Student: The target is the polyhydroxyalkanoic acid system protein from Methylobacterium: MPKRLTITVPHALGAAEVRRRIDLHMDWAFRRLEAEKIRVEAEDWLGNRRAFSGSGYGQTARVAIQVADDALEVEALVPWMASLFAPVIESVGRHYVGRLLSDEAA

The starting design is a 76-residue minibinder: MTPEEILKQLSENPEEFPAFYPQAMRIIKKLKKLVDEFFSDDDDYGYFKRVLRLIKYIMRRFYRKNFGDEDFDDFD

Folding the sequences together gives this model.
């Protein structure tokens, strides 16, 4: 029943720099999500892939990030009812990825 | 997202909807807060607000139509 959502954002930073930024800003992101009653657990990097699990509001979701030299792919598996909010979820996700890839996150 | 797409998703798992309905209302409230906080100056602000209102409206109508007038938030 889970629905798959995918966001792909191009960049010219290279995979190593994007991974560095993800590691650098991960604590802030988890604190921000906990403020919204969403608890997140992260797995270790497996190459350029990193998986996360999030829970809140009686729902559980999985997120995987795949980092390439020229793009960042974020794939989420959300409960089917939560997927009703996909347009907003995708826009919020794009907003935060855009900030991650901006000069401010360097 | 269209009303028809929303109804289709709600109809896929109707047995789960009554338990989900109160959580969905909390999610809508939270997403409205996020939209106001981060997207109030965005060209799509009105669109996000309309999507959330549409989802809320369709869910209430689907609930009333398929589960009658009972209040699931009331304790029996």

Where do they meet?

Tutor: Every structure and outcome here is predicted, with no measurements involved. The site is mostly helical, with a hydrophobic stretch formed by target Trp80, Met81, Leu84, Phe85, Pro87, Val88 and Val92. It also takes in target Tyr57, Ser91, His95, Tyr96 and the charged Arg32 and Glu36. The binder's second helix makes most of the contacts, supported by its first and third.

Student: Does p.Ile6Met + p.Tyr47Phe in the binder reduce its hold on the target?

Tutor: Yes, the predicted hold is reduced. Binder Ile6 and Tyr47 only graze target Leu84 and Pro87, respectively. The mutant cannot be placed reliably, so contacts offer no explanation. The starting design remains the template, meaning the best design so far, on which each mutant is built.

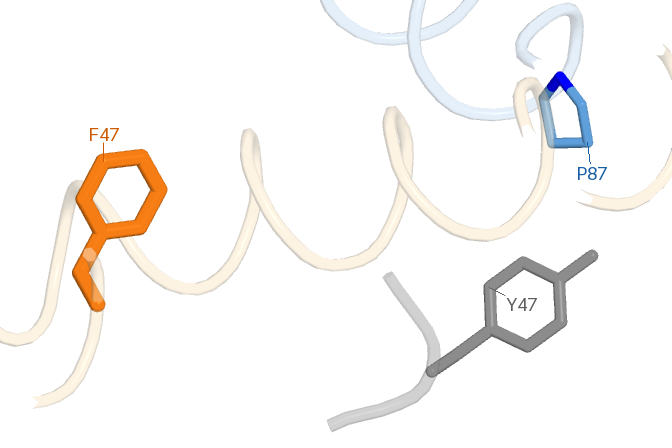
The change p.Tyr47Phe is overlaid on the template's pose near target Pro87, with the old side chain gray, the new one orange and the target blue. Here and below, any dashes link polar atoms that lie close in one sampled model; the description keeps to bonds found in a majority of the models.

Student: Would you expect p.Leu10Ile to destabilise the complex?

Tutor: No, stability likely stays about the same. In the first helix, Leu10 rests against target Leu84, which isoleucine hardly reaches. Binder Met59 picks up that contact, perhaps compensating. The template keeps leucine.

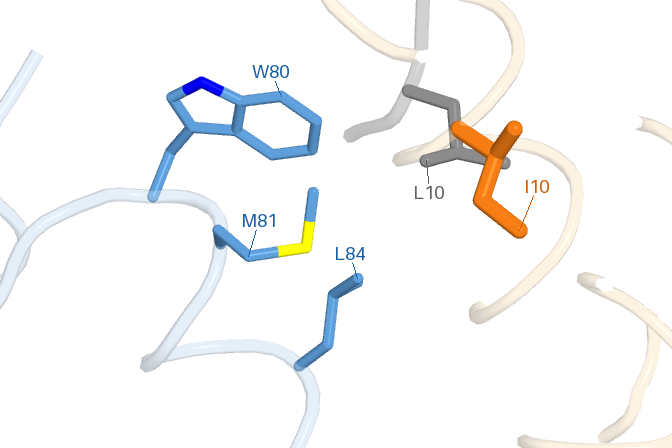
The change p.Leu10Ile is shown with target Trp80, Met81 and Leu84.

Student: What's the binding verdict on p.Phe48Leu?

Tutor: Favorable: stronger predicted binding. Phe48, in the third helix, lies against target Ser91, while leucine reaches Val88 too. A smaller, branched side chain seems to fit this surface better than a flat ring. Leu48 joins the template.

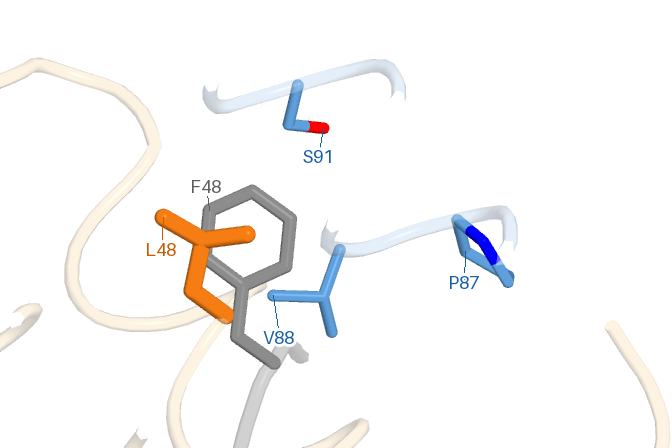
The change p.Phe48Leu is shown with target Pro87, Val88 and Ser91.

Student: Judge p.Phe38Leu: does binding drop?

Tutor: No, it is predicted to climb sharply. Phe38, in the second helix, only brushes target Arg32, His95 and Tyr96. Leucine settles against the latter two, suggesting that it nestles beside their rings more easily than another ring can. Leu38 is kept.

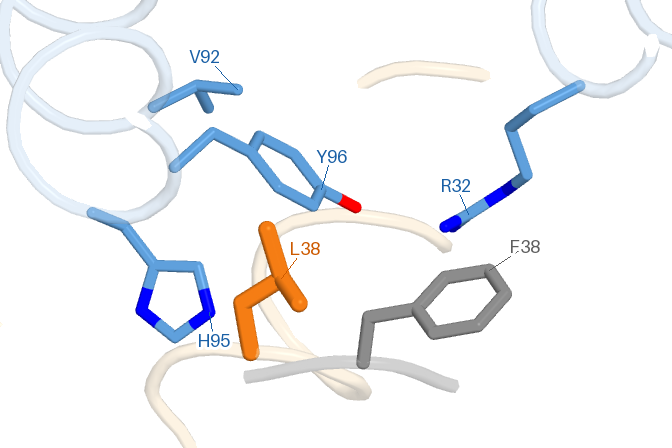
The change p.Phe38Leu is shown with target Arg32, His95 and Tyr96.

Student: Does p.Asn13Val + p.Phe20Val + p.Lys30Tyr + p.Leu31Met loosen the hold?

Tutor: Yes, the modelled hold is looser. Tyr30 still touches target Glu36 but lacks lysine's salt bridge to it and contact with Tyr57. Val20 keeps target Met81 but loses Gln59. Val13 stays against target Trp80, and Met31 adds target Ile89. The lost charge pair is a plausible cost, though no change is isolated. None is kept.

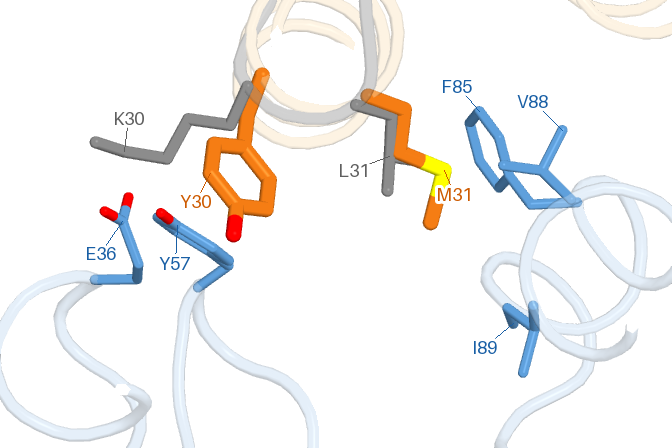
The changes p.Lys30Tyr + p.Leu31Met are shown with target Glu36, Tyr57, Phe85 and Ile89.

Student: Would p.Gln9Leu + p.Phe17Val + p.Gln23Asn + p.Leu31Phe destabilise the complex?

Tutor: No, the complex is likely stabilised. Gln9 touches target Trp80 and Leu84, whereas Leu9 makes a hydrophobic match with Leu84. Position 17 trades a faint contact with target Met81 for one with Trp80. Asn23 stays against target Tyr57 and adds a hydrogen bond to its backbone. The larger Phe31 reaches target Ile89 as well as Phe85 and Val88. The credit cannot be divided, and all four enter the template.

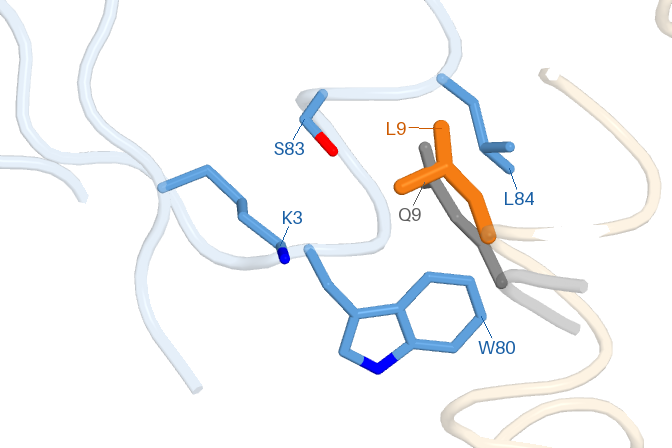
The change p.Gln9Leu is shown with target Trp80, Ser83 and Leu84.

Student: What's the verdict on p.Lys30Arg + p.Asp69Pro?

Tutor: Favorable: binding is computed to strengthen. Arg30 preserves the salt bridge to target Glu36 while giving up Tyr57, and binder Phe20 picks up target Gln59. Loop position 69 has no lasting target contact either way. Arginine's broad charged group may suit the glutamate, or proline may stiffen the loop. Both are carried forward.

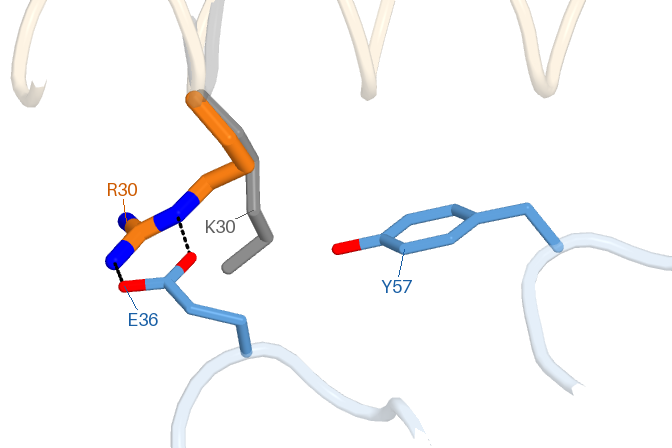
The change p.Lys30Arg is shown with target Glu36 and Tyr57.

Student: Judge p.Arg30Glu + p.Leu38Gln: does binding drop?

Tutor: Yes, predicted binding drops. Glu30 puts a negative charge beside target Glu36, replacing attraction with likely repulsion. Polar Gln38 only skims target His95 and Tyr96, where leucine sits snugly. Either could hurt, despite new hydrogen bonds from binder Asp42 and Asp44 to target His95 and Ser91. The template stands.

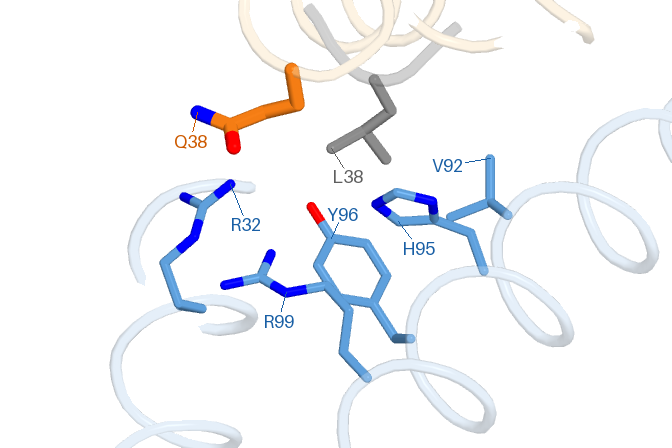
The change p.Leu38Gln is shown with target Arg32, His95, Tyr96 and Arg99.

Student: Does p.Glu16Ala + p.Leu48Tyr reduce the hold?

Tutor: Yes, a weaker hold is expected. Ala16 loses glutamate's hydrogen bond and most of its contact with target Trp80. Tyr48 forms a hydrogen bond to target Ser91 but, like phenylalanine, misses Val88. Both losses may matter, and neither change is kept.

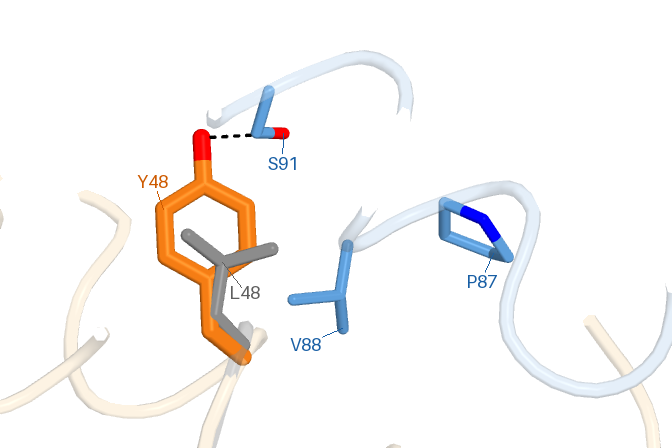
The change p.Leu48Tyr is shown with target Pro87, Val88 and Ser91.

Student: Would you expect p.Leu48Pro to destabilise the complex?

Tutor: Yes, it is likely destabilised severely. Proline retains target Ser91 but loses Val88. It also lacks the backbone amide hydrogen that helices rely on, so it may distort the binder's third helix. Leucine stays.

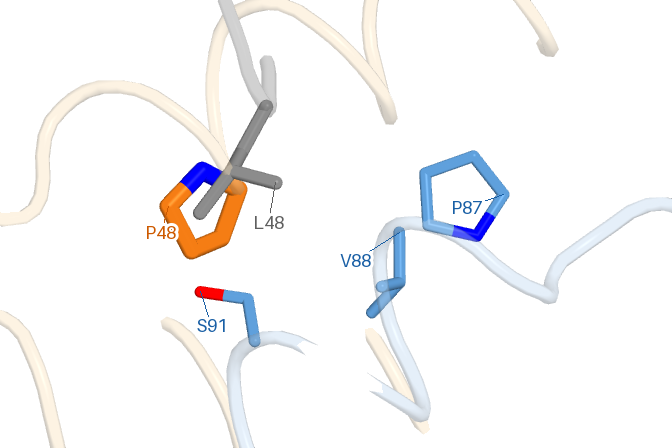
The change p.Leu48Pro is shown with target Pro87, Val88 and Ser91.

Student: What's the binding verdict on p.Ala24Thr?

Tutor: Unfavorable: weaker predicted binding. Ala24 scarcely meets target Phe85, whereas threonine presses against it, and binder Ile6 gains target Leu84. Added contacts do not explain the result, though threonine is generally less comfortable in a helix. The template keeps alanine.

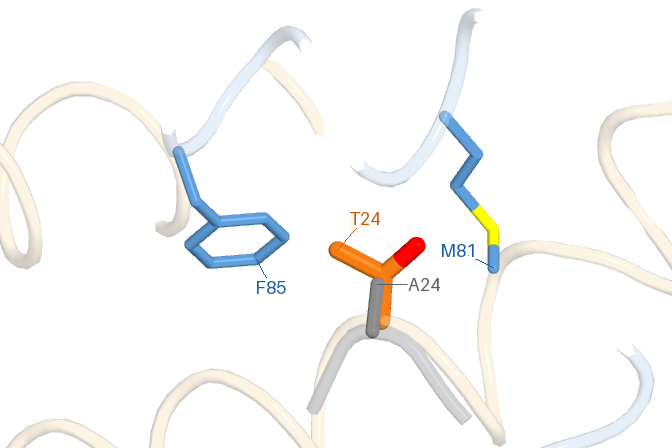
The change p.Ala24Thr is shown with target Met81 and Phe85.

Student: Judge p.Ile6Leu + p.Phe20Leu: does binding drop?

Tutor: Yes, modelled binding drops. Position 6 grazes target Leu84 either way. Leu20 keeps target Met81 but exchanges Gln59 for Trp80, while other contacts around target Trp80 and Leu84 reshuffle. Valine at 20 also loses Gln59, hinting that the ring's reach matters, but neither replacement appears alone. The template is unchanged.

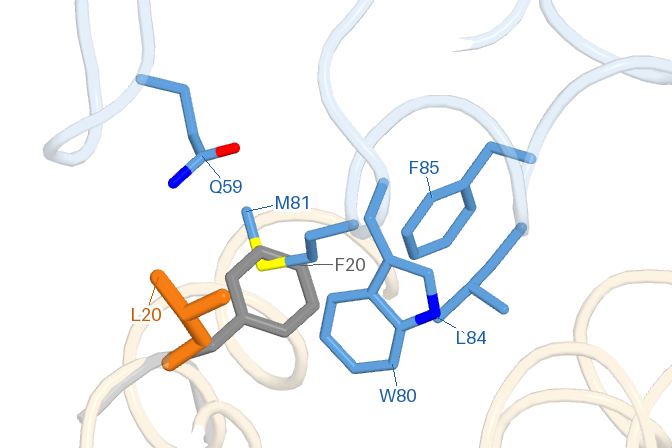
The change p.Phe20Leu is shown with target Gln59, Trp80 and Met81.

Student: Does p.Ile6Ala + p.Leu34Met weaken the hold?

Tutor: Yes, the hold is predicted to weaken. Ala6, like isoleucine, hardly meets target Leu84. Met34, in the second helix, keeps leucine's contact with target Val92 and adds Glu36. These contacts reveal no clear cause, and the pair is dropped.

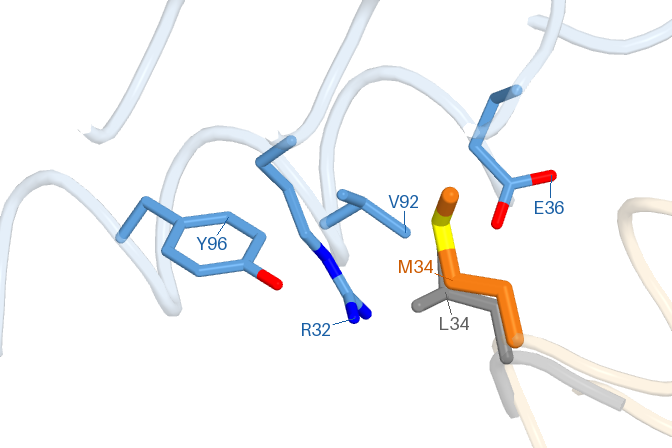
The change p.Leu34Met is shown with target Glu36 and Val92.

Student: Would p.Leu34His destabilise the complex?

Tutor: Yes, a large loss of stability is likely. Leu34 leans on target Val92, but histidine finds no steady partner and the binder shifts. Binder Glu37 loses its salt bridge to target Arg32, while binder Leu9 and Phe20 part from target Trp80 and Gln59. A polar ring here apparently unsettles the wider interface, so it is not kept.

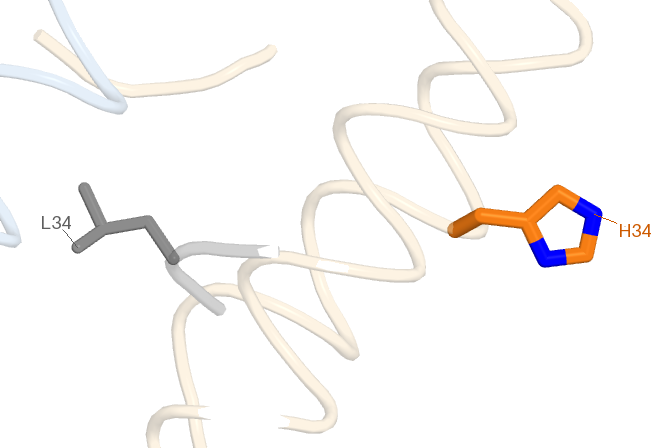
The change p.Leu34His is shown with the template overlaid on the mutant's pose.

Student: What's the verdict on p.Arg26Leu + p.Arg30Lys + p.Leu34Ser + p.Tyr47Val?

Tutor: Unfavorable: far weaker predicted binding. In the template, these positions meet target Tyr57, Glu36, Val92 and Pro87, respectively. The mutant has no trustworthy placement, leaving its contacts unknown. Another polar residue at 34 is a suspect, but the other changes could contribute. None is retained.

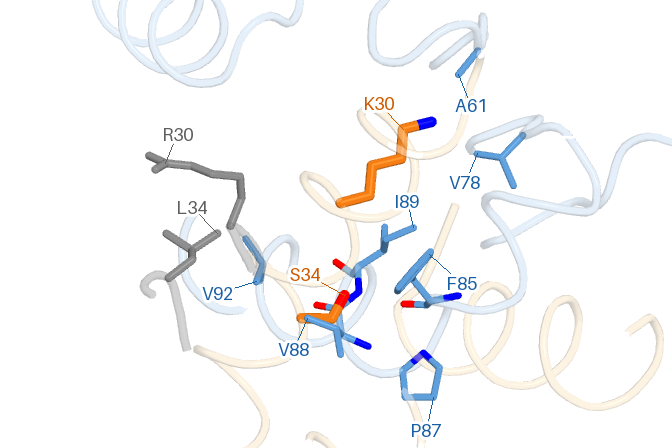
The changes p.Arg30Lys + p.Leu34Ser are overlaid on the template's pose, with target Phe85, Val88 and Val92.

Student: Judge p.Leu48Ala: does binding drop?

Tutor: Yes, it is expected to drop. Leucine sits against target Val88 and Ser91, while alanine just brushes Val88. Binder Val51 gains contact with that valine, apparently without making up the loss. Since alanine suits helices, missing bulk is the likelier cause. Leu48 remains.

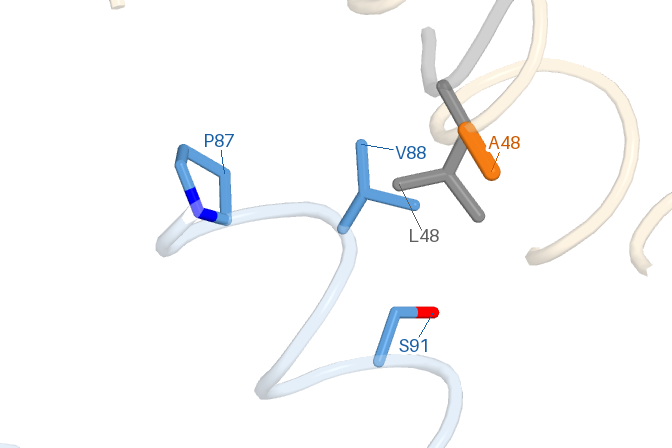
The change p.Leu48Ala is shown with target Pro87, Val88 and Ser91.

Student: Does p.Leu34Ile + p.Asp42Ser reduce the hold?

Tutor: No, the predicted hold becomes firmer. Ile34 lies against target Glu36 instead of Val92, and loop position 42 has no persistent target contact before or after. Methionine at 34 also reaches Glu36, so that contact alone is no explanation. Isoleucine's shape or the removal of the loop's charge may help. Both changes join the template.

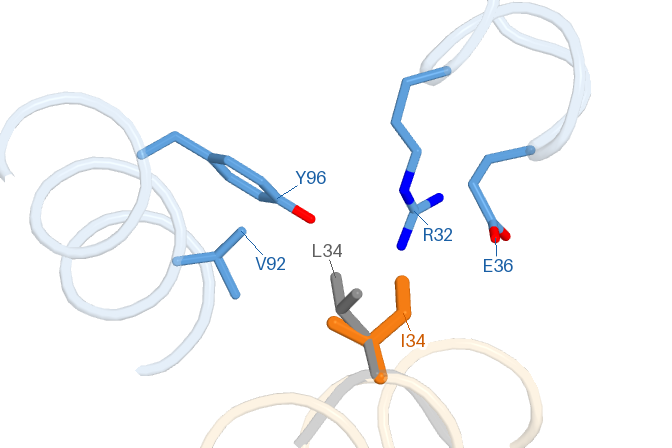
The change p.Leu34Ile is shown with target Glu36 and Val92.

Student: Would you expect p.Glu16Asp + p.Leu38Tyr to destabilise the complex?

Tutor: Yes, it is likely much less stable. Asp16 preserves both the hydrogen bond and the packing with target Trp80. Tyr38 leaves target His95 and Tyr96 for Arg32, which loses its salbridge partner, binder Glu37. That points toward tyrosine and echoes phenylalanine at 38, without clearing aspartate. Neither is kept.

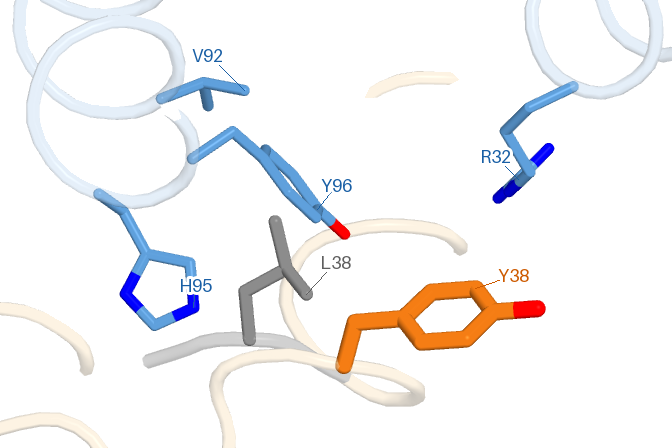
The change p.Leu38Tyr is shown with target Arg32, His95 and Tyr96.

Student: What's the verdict on p.Leu9Tyr + p.Leu38Trp + p.Phe39Tyr + p.Tyr47Phe?

Tutor: Unfavorable: much weaker computed binding. In the template, Leu9 covers target Trp80 and Leu84, Leu38 and Phe39 meet the patch around target His95, and Tyr47 touches target Pro87. The mutant's position is too uncertain to assign contacts. Bulky Trp38 may fit poorly, as other rings there seem to, but it is not isolated. The template stands.

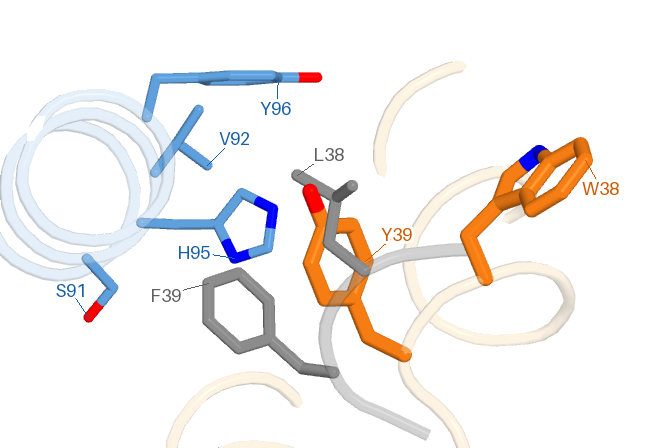
The changes p.Leu38Trp + p.Phe39Tyr are overlaid on the template's pose, with target Ser91, Val92, His95 and Tyr96.

Student: Which design is best overall?

Tutor: The current template, which is predicted to bind far better than the start and has a confidently modelled interface. It carries p.Gln9Leu + p.Phe17Val + p.Gln23Asn + p.Lys30Arg + p.Leu31Phe + p.Leu34Ile + p.Phe38Leu + p.Asp42Ser + p.Phe48Leu + p.Asp69Pro.

Its sequence is: MTPEEILKLLSENPEEVPAFYPNAMRIIKRFKKIVDELFSDSDDYGYLKRVLRLIKYIMRRFYRKNFGPEDFDDFD

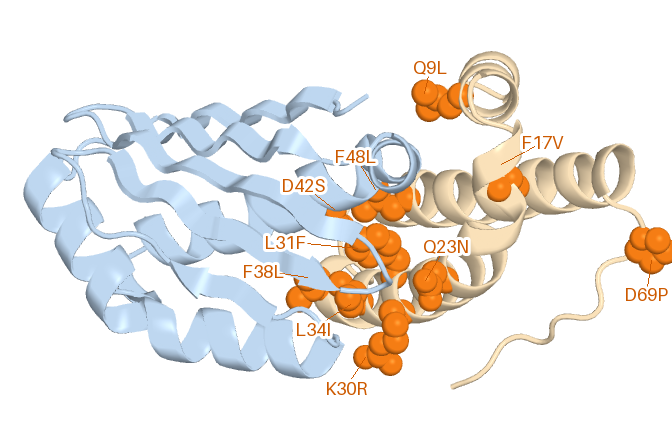
The whole final complex shows the target in pale blue and the binder in pale orange, with side chains that differ from the start as orange spheres.

Student: What does this target want from a binder?

Tutor: The predictions most clearly favor leucine at binder position 38, against target His95 and Tyr96, and at 48, against target Val88 and Ser91. Single changes support both. They also favor a branched hydrophobic residue at binder position 34, and alanine over threonine at 24.

With less certainty, because the changes come in groups, they favor a positive charge at 30 facing target Glu36, Phe20 against target Gln59 and Met81, and Phe31 on target Phe85, Val88 and Ile89. The same goes for Leu9 beside target Leu84, and for hydrogen bonds from binder positions 16 and 23 to target Trp80 and the Tyr57 backbone.

They argue against aromatic rings at binder positions 38 and 48, proline or alanine at 48, polar residues at 34 and probably 38, and a negative charge facing target Glu36. On this surface, a side chain's fit appears to matter more than extra bulk or an added contact.